Mutating a nanobody against an ArsR family transcriptional regulator

The target is an ArsR family transcriptional regulator.

Target sequence: MIEHPGVEDVSVQQVLEALADPARRKVVHTLAHAASPLSCGSFDLPVGRSTSSHHFTVLRQAGLVRQYYIGTTKMNALRSEELERRFPGLLSAVVAAADAEAHQGGGAARGT

Starting nanobody, numbered sequentially along the chain: EVQLVESGGGLVQAGGSLRLSCAASGFTLSDYQNDWYRQAPGKQRVVVASIIDEGYMVYSNSVKGRFTISRDNAKNTVYLQMNSLKPEDTAVYYCAAIDVDNDDGAYAYWGQGTQVTVSS

Every structure and outcome here comes from computational prediction, and none has been measured in an experiment.

The first variant carries Val100Tyr, in the binder's CDR3 loop. In the starting design, Val100 rests against the target's Glu3 and Arg60 and forms a backbone hydrogen bond with Lys74. Think of Val100Tyr as a large downgrade to predicted binding. No reliable bound arrangement emerges, perhaps because an aromatic ring needs more room than this site offers. The starting design remains the template, meaning the best design so far, on which each new variant is built.

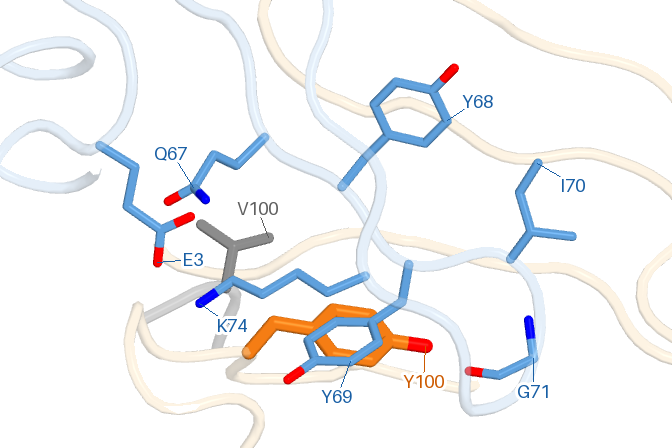
Val100Tyr laid onto the template's pose, with the old side chain gray, the new one orange and target residues, including Glu3, Gln67 and Lys74, blue. These views use one predicted model apiece and draw its polar contacts as dashes; the text counts only contacts that most of the models share.

Gln33Val alters CDR1, where the glutamine lies against the target's Tyr68 and Tyr69 and hydrogen-bonds to the Tyr69 backbone. In the presence of Gln33Val, modelled binding appears greatly diminished, and the mutation is dropped. The binder's placement becomes uncertain. Valine is shorter and has no amide, so losing the bond to the target strand is a plausible cause.

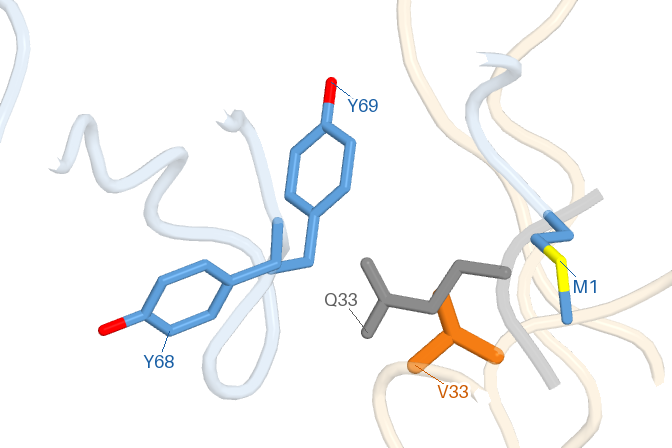
Gln33Val beside the target's Met1, Tyr68 and Tyr69.

The next variant combines Ser50Glu and Tyr56Glu in CDR2 with Tyr107Phe in CDR3. Tyr56 sits against the target's Arg66 and Tyr68, while Ser50 only grazes Tyr69, and Tyr107 grazes Tyr69 and Gly71. The trio is predicted to render the binder far less potent than the template, and is discarded. The complex is poorly defined. Removing a packing ring and bringing charges near aromatic surface could both be costly, but the effects cannot be separated.

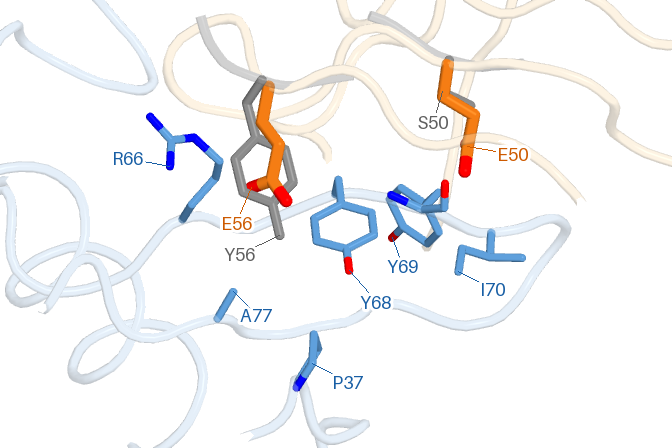
Tyr56Glu and Ser50Glu laid onto the template's pose, near the target's Arg66, Tyr68 and Tyr69.

Val100Thr and Tyr107Gln replace the valine beside the target's Glu3 and Arg60 and the tyrosine that skims Tyr69 and Gly71. The binder with this pair is a weaker predicted hit than the template, which stays in place. It has no dependable pose. Both mutations give up nonpolar surface, and either could be responsible.

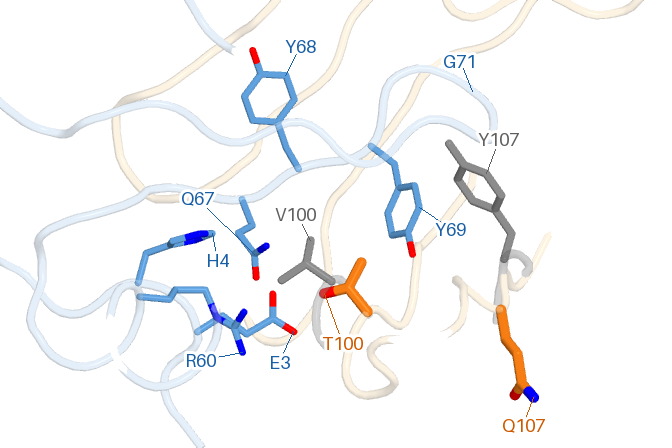
Val100Thr and Tyr107Gln laid onto the template's pose, near the target's Glu3, Arg60, Tyr69 and Gly71.

Ile52Trp enlarges a CDR2 residue that nestles against the target's Arg66 and Tyr68. Think of it as a severe downgrade to computed binding, and one that is left behind. No convincing complex forms. The likely reading is that isoleucine fits closely against this strand, where a broad indole ring would hold the two surfaces apart.

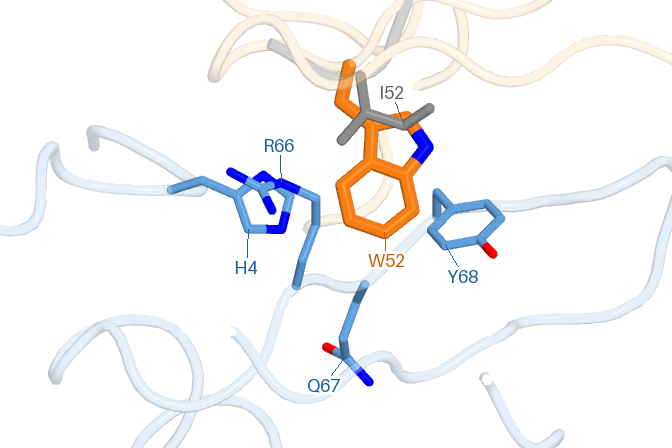
Ile52Trp laid onto the template's pose, by the target's His4, Arg66, Gln67 and Tyr68.

Tyr56Phe, Val100Pro and Asn102Ser come together. Tyr56 contacts the target's Arg66 and Tyr68, while Val100 and Asn102 make backbone hydrogen bonds to its Lys74 and Tyr69, respectively. With all three present, predicted binding appears sharply reduced, so the template stands. There is no trustworthy pose to inspect. Proline is a chemical suspect, since it restricts the backbone and cannot donate a hydrogen bond, but this variant does not isolate it.

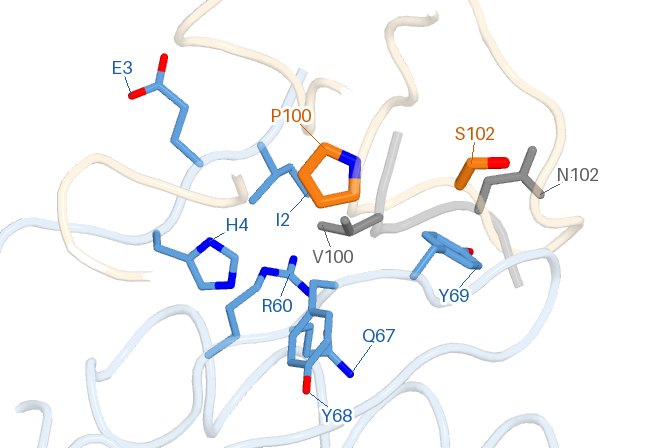
Val100Pro and Asn102Ser near the target's Glu3, Arg60, Gln67 and Tyr69.

Asp53Phe and Asp104Pro remove two acidic side chains. Asp53 in CDR2 forms a salt bridge with the target's Arg66, and Asp104 in CDR3 just brushes Tyr69. The pair is expected to make the binder much less potent at binding, and is set aside. The bound position is unresolved. Phenylalanine cannot replace the charge pairing, and proline may distort the loop, so either or both may matter.

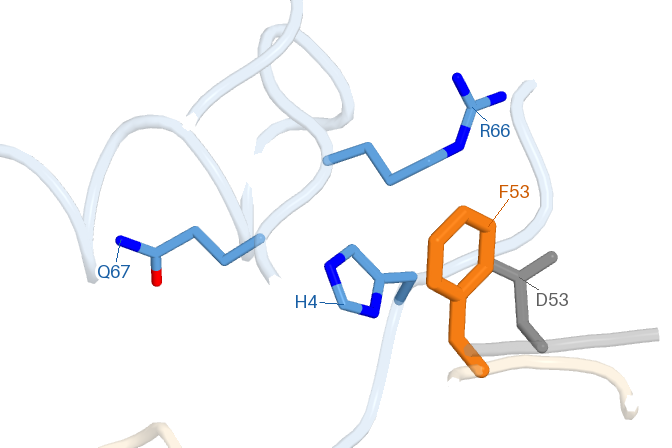
Asp53Phe with the target's His4, Arg66 and Gln67.

Tyr56Val and Val58Tyr exchange two CDR2 side chains. Both original residues lean on the target's Tyr68, and Tyr56 also meets Arg66. The binder with this swap is a weaker computed hit than the template and is not kept. Its pose is unreliable, but the result suggests that it matters where the ring sits, even when the loop's composition is unchanged.

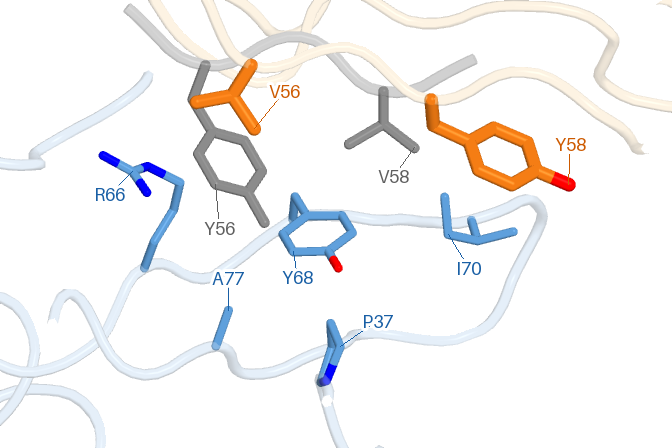
Tyr56Val and Val58Tyr near the target's Arg66, Tyr68 and Ile70.

Asp101Ala trims a CDR3 residue with mixed surroundings: it forms a salt bridge with the target's helical Arg60 but also lies near the negatively charged Glu3. Think of Asp101Ala as an upgrade to predicted binding. The alanine makes only glancing contact with the target's Glu3, Arg60 and Lys74. Relief from repulsion may outweigh the lost salt bridge, a reminder to judge a charge by all its neighbours. This variant becomes the template.

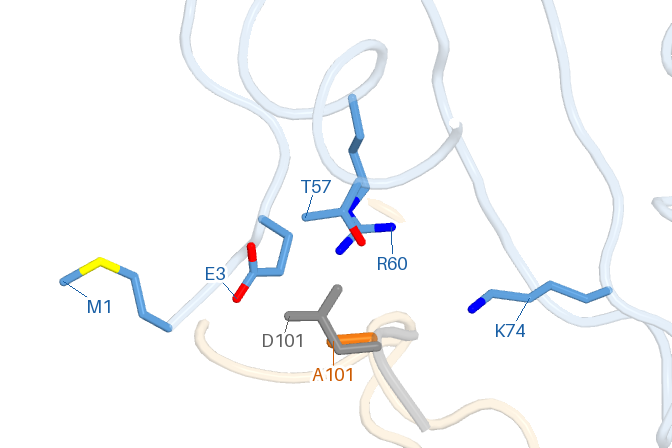
Asp101Ala among the target's Glu3, Arg60 and Lys74.

Tyr56Phe, now made alone, removes the hydroxyl from the ring lying against the target's Arg66 and Tyr68. In its presence, modelled binding appears essentially unaffected. Phenylalanine keeps both contacts, which suggests that the ring does the work and the hydroxyl adds little. The template retains Tyr56.

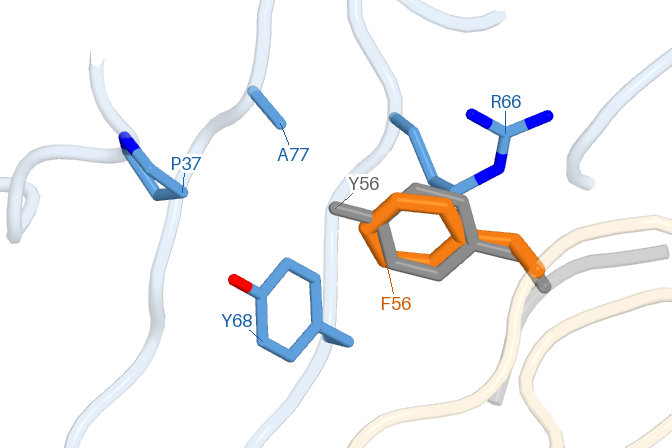
Tyr56Phe with the target's Pro37, Arg66, Tyr68 and Ala77.

Val100Thr is also tried singly. In the current template, Val100 presses against the target's Glu3 and Gln67 and keeps its backbone bond to Lys74. The mutation is predicted to leave the binder far less potent, and is rejected. No clear binding mode remains. Threonine is almost the same shape as valine, with a hydroxyl replacing a methyl, so this position seems sensitive to polarity as well as size.

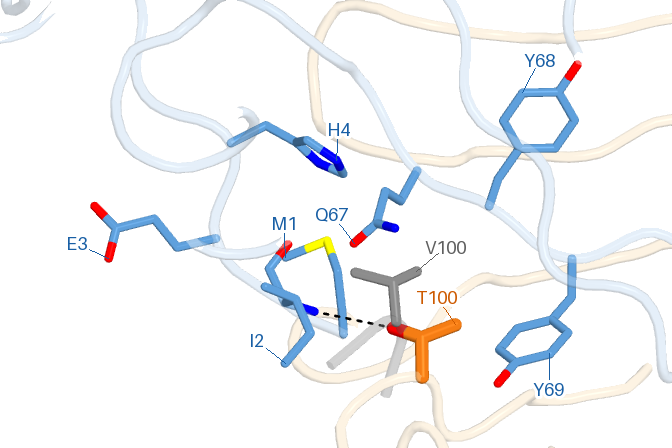
Val100Thr near the target's Glu3, His4, Gln67 and Tyr69.

Val100Asn and Tyr107Leu change that same valine and the tyrosine at the fringe of the target's Tyr69 and Gly71. The binder with both is a much weaker predicted hit, leaving the template unchanged. It cannot be placed with confidence. A penalty for polar asparagine would agree with the threonine result, although Tyr107Leu may contribute.

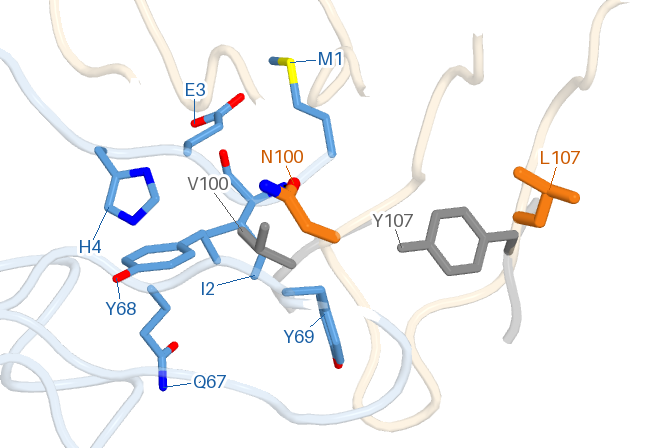
Val100Asn and Tyr107Leu with the target's Glu3, Gln67, Tyr68 and Tyr69.

Asp31Gln changes a CDR1 residue with no consistent target contact, while Asp53Glu lengthens the side chain paired with the target's Arg66. Think of the combination as a downgrade to computed binding; neither mutation is retained. Gln31 now meets the target's Met1, and Glu53 keeps the salt bridge while reaching His4, but the binder's Val100 loses its packing against Glu3. That loss may outweigh the additions, so new local contacts need not mean a better interface.

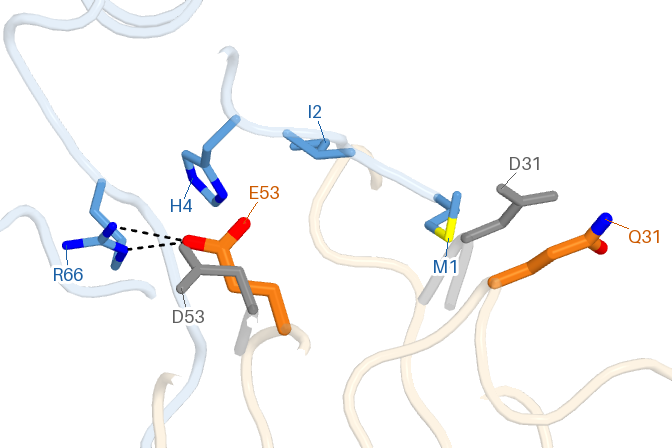
Asp53Glu and Asp31Gln near the target's Met1, Ile2, His4 and Arg66.

Tyr56Phe is next paired with Asn102Ser. Tyr56 rests on the target's Arg66 and Tyr68, and Asn102 has a backbone hydrogen bond to Tyr69. In the presence of both mutations, predicted binding appears enhanced. Phe56 preserves the packing, and Ser102 makes backbone bonds to the target's Lys74 as well as Tyr69. Since Tyr56Phe alone is neutral on this template, the serine probably supplies the gain, perhaps by letting the loop settle closer. Both mutations enter the template.

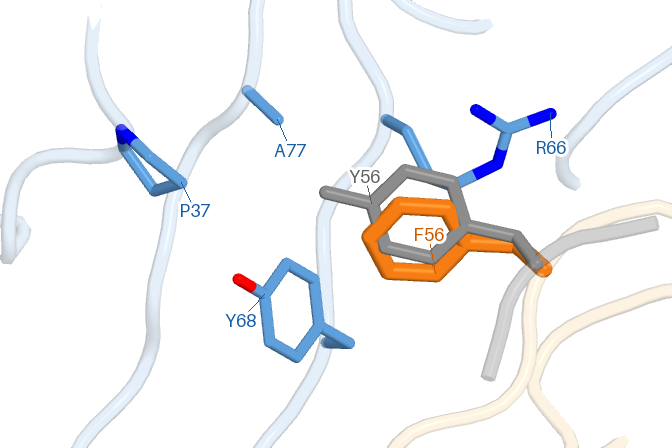
Tyr56Phe beside the target's Arg66 and Tyr68.

Asp31Glu, Glu54Asp and Gly55Tyr follow. In this template, Asp31 lies against the target's Met1 and hydrogen-bonds to its backbone, whereas Glu54 and Gly55 in CDR2 have no lasting target contact. The set is predicted to render the binder more potent, and all three are carried forward. Glu31 keeps the Met1 interactions, Asp54 still has no regular partner, and Tyr55 lightly touches the target's Glu8, Arg66 and Glu82. The binder's Asp53 also gains packing against His4. A small adjustment of CDR2 might explain the gain, but no single mutation can be credited.

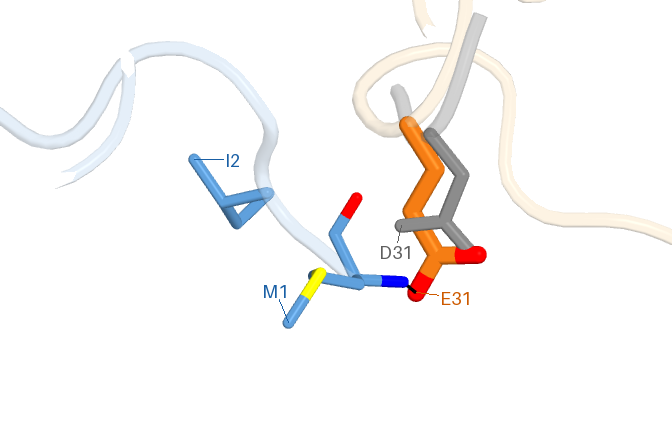
Asp31Glu next to the target's Met1 and Ile2.

Phe56Leu puts a branched aliphatic side chain in place of the ring against the target's Arg66 and Tyr68. The binder with Phe56Leu is a weaker modelled hit than the template, so Phe56 stays. Leucine touches the same partners, and the binder's Asp53 even adds packing against Arg66, so the contacts alone do not explain the decline. A flat aromatic face may suit arginine and tyrosine better, consistent with tyrosine and phenylalanine performing alike here.

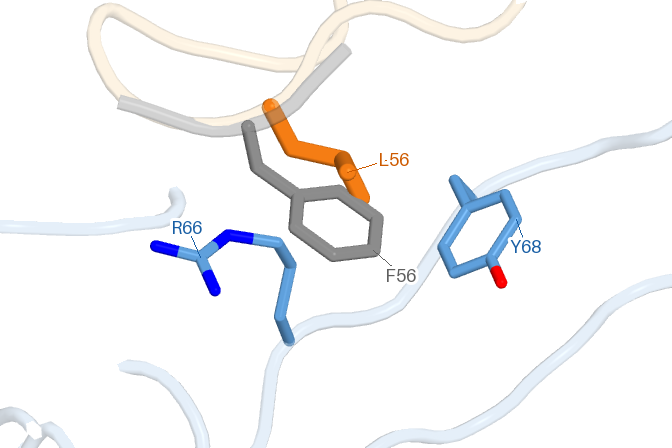
Phe56Leu against the target's Arg66 and Tyr68.

Val100Thr, Ala101Gln and Asp104Phe all fall in CDR3. Val100 contacts the target's Glu3, Gln67 and Lys74; Ala101 skims Glu3, Ser53, Arg60 and Lys74; and Asp104 grazes Tyr69. Think of the three as a major downgrade to expected binding, with the template left as it is. No credible pose results. Val100Thr could suffice, given its earlier effect alone, though the two larger side chains may also interfere.

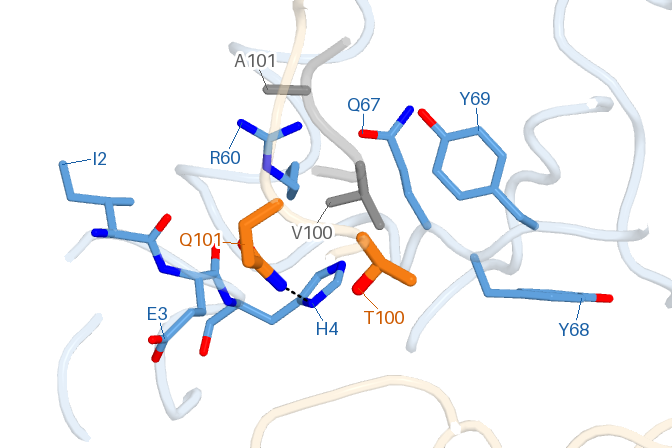
Val100Thr and Ala101Gln near the target's Glu3, Arg60, Gln67 and Tyr69.

The best design overall carries Asp31Glu, Glu54Asp, Gly55Tyr, Tyr56Phe, Asp101Ala and Asn102Ser. It has a confidently modelled interface and is predicted to bind far better than the starting nanobody.

Final sequence: EVQLVESGGGLVQAGGSLRLSCAASGFTLSEYQNDWYRQAPGKQRVVVASIIDDYFMVYSNSVKGRFTISRDNAKNTVYLQMNSLKPEDTAVYYCAAIDVASDDGAYAYWGQGTQVTVSS

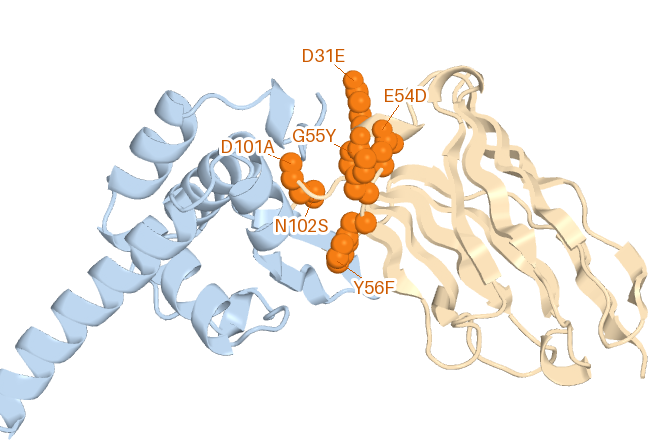
The whole final complex, with the target pale blue, the binder pale orange and the side chains that differ from the start shown as orange spheres.

The predictions favor a binder that covers the target strand from Arg66 to Tyr69 while also engaging Lys74 and the N-terminal loop. On the binder, that means glutamine at 33 to hydrogen-bond to the strand's backbone, isoleucine at 52, and an aromatic ring at 56, either phenylalanine or tyrosine. The binder's Val58 and Ile98 add nonpolar packing against the target's Tyr68 and Tyr69, respectively. Its Asp53 and Asp103 pair with the target's Arg66 and Lys74, and its Glu31 holds Met1, although these supporting roles rest on modelled contacts and are never tested singly.

In CDR3, the predictions favor compact, nonpolar valine at 100 and small, uncharged residues at 101 and 102, here alanine and serine. Positions 100, 102 and 105 then fasten the loop through backbone hydrogen bonds to the target's Tyr69 or Lys74. The predictions disfavor a polar or bulky residue at 100, tryptophan at 52, valine at 33, loss of the ring at 56, and aspartate at 101, where its charge sits close to the target's Glu3.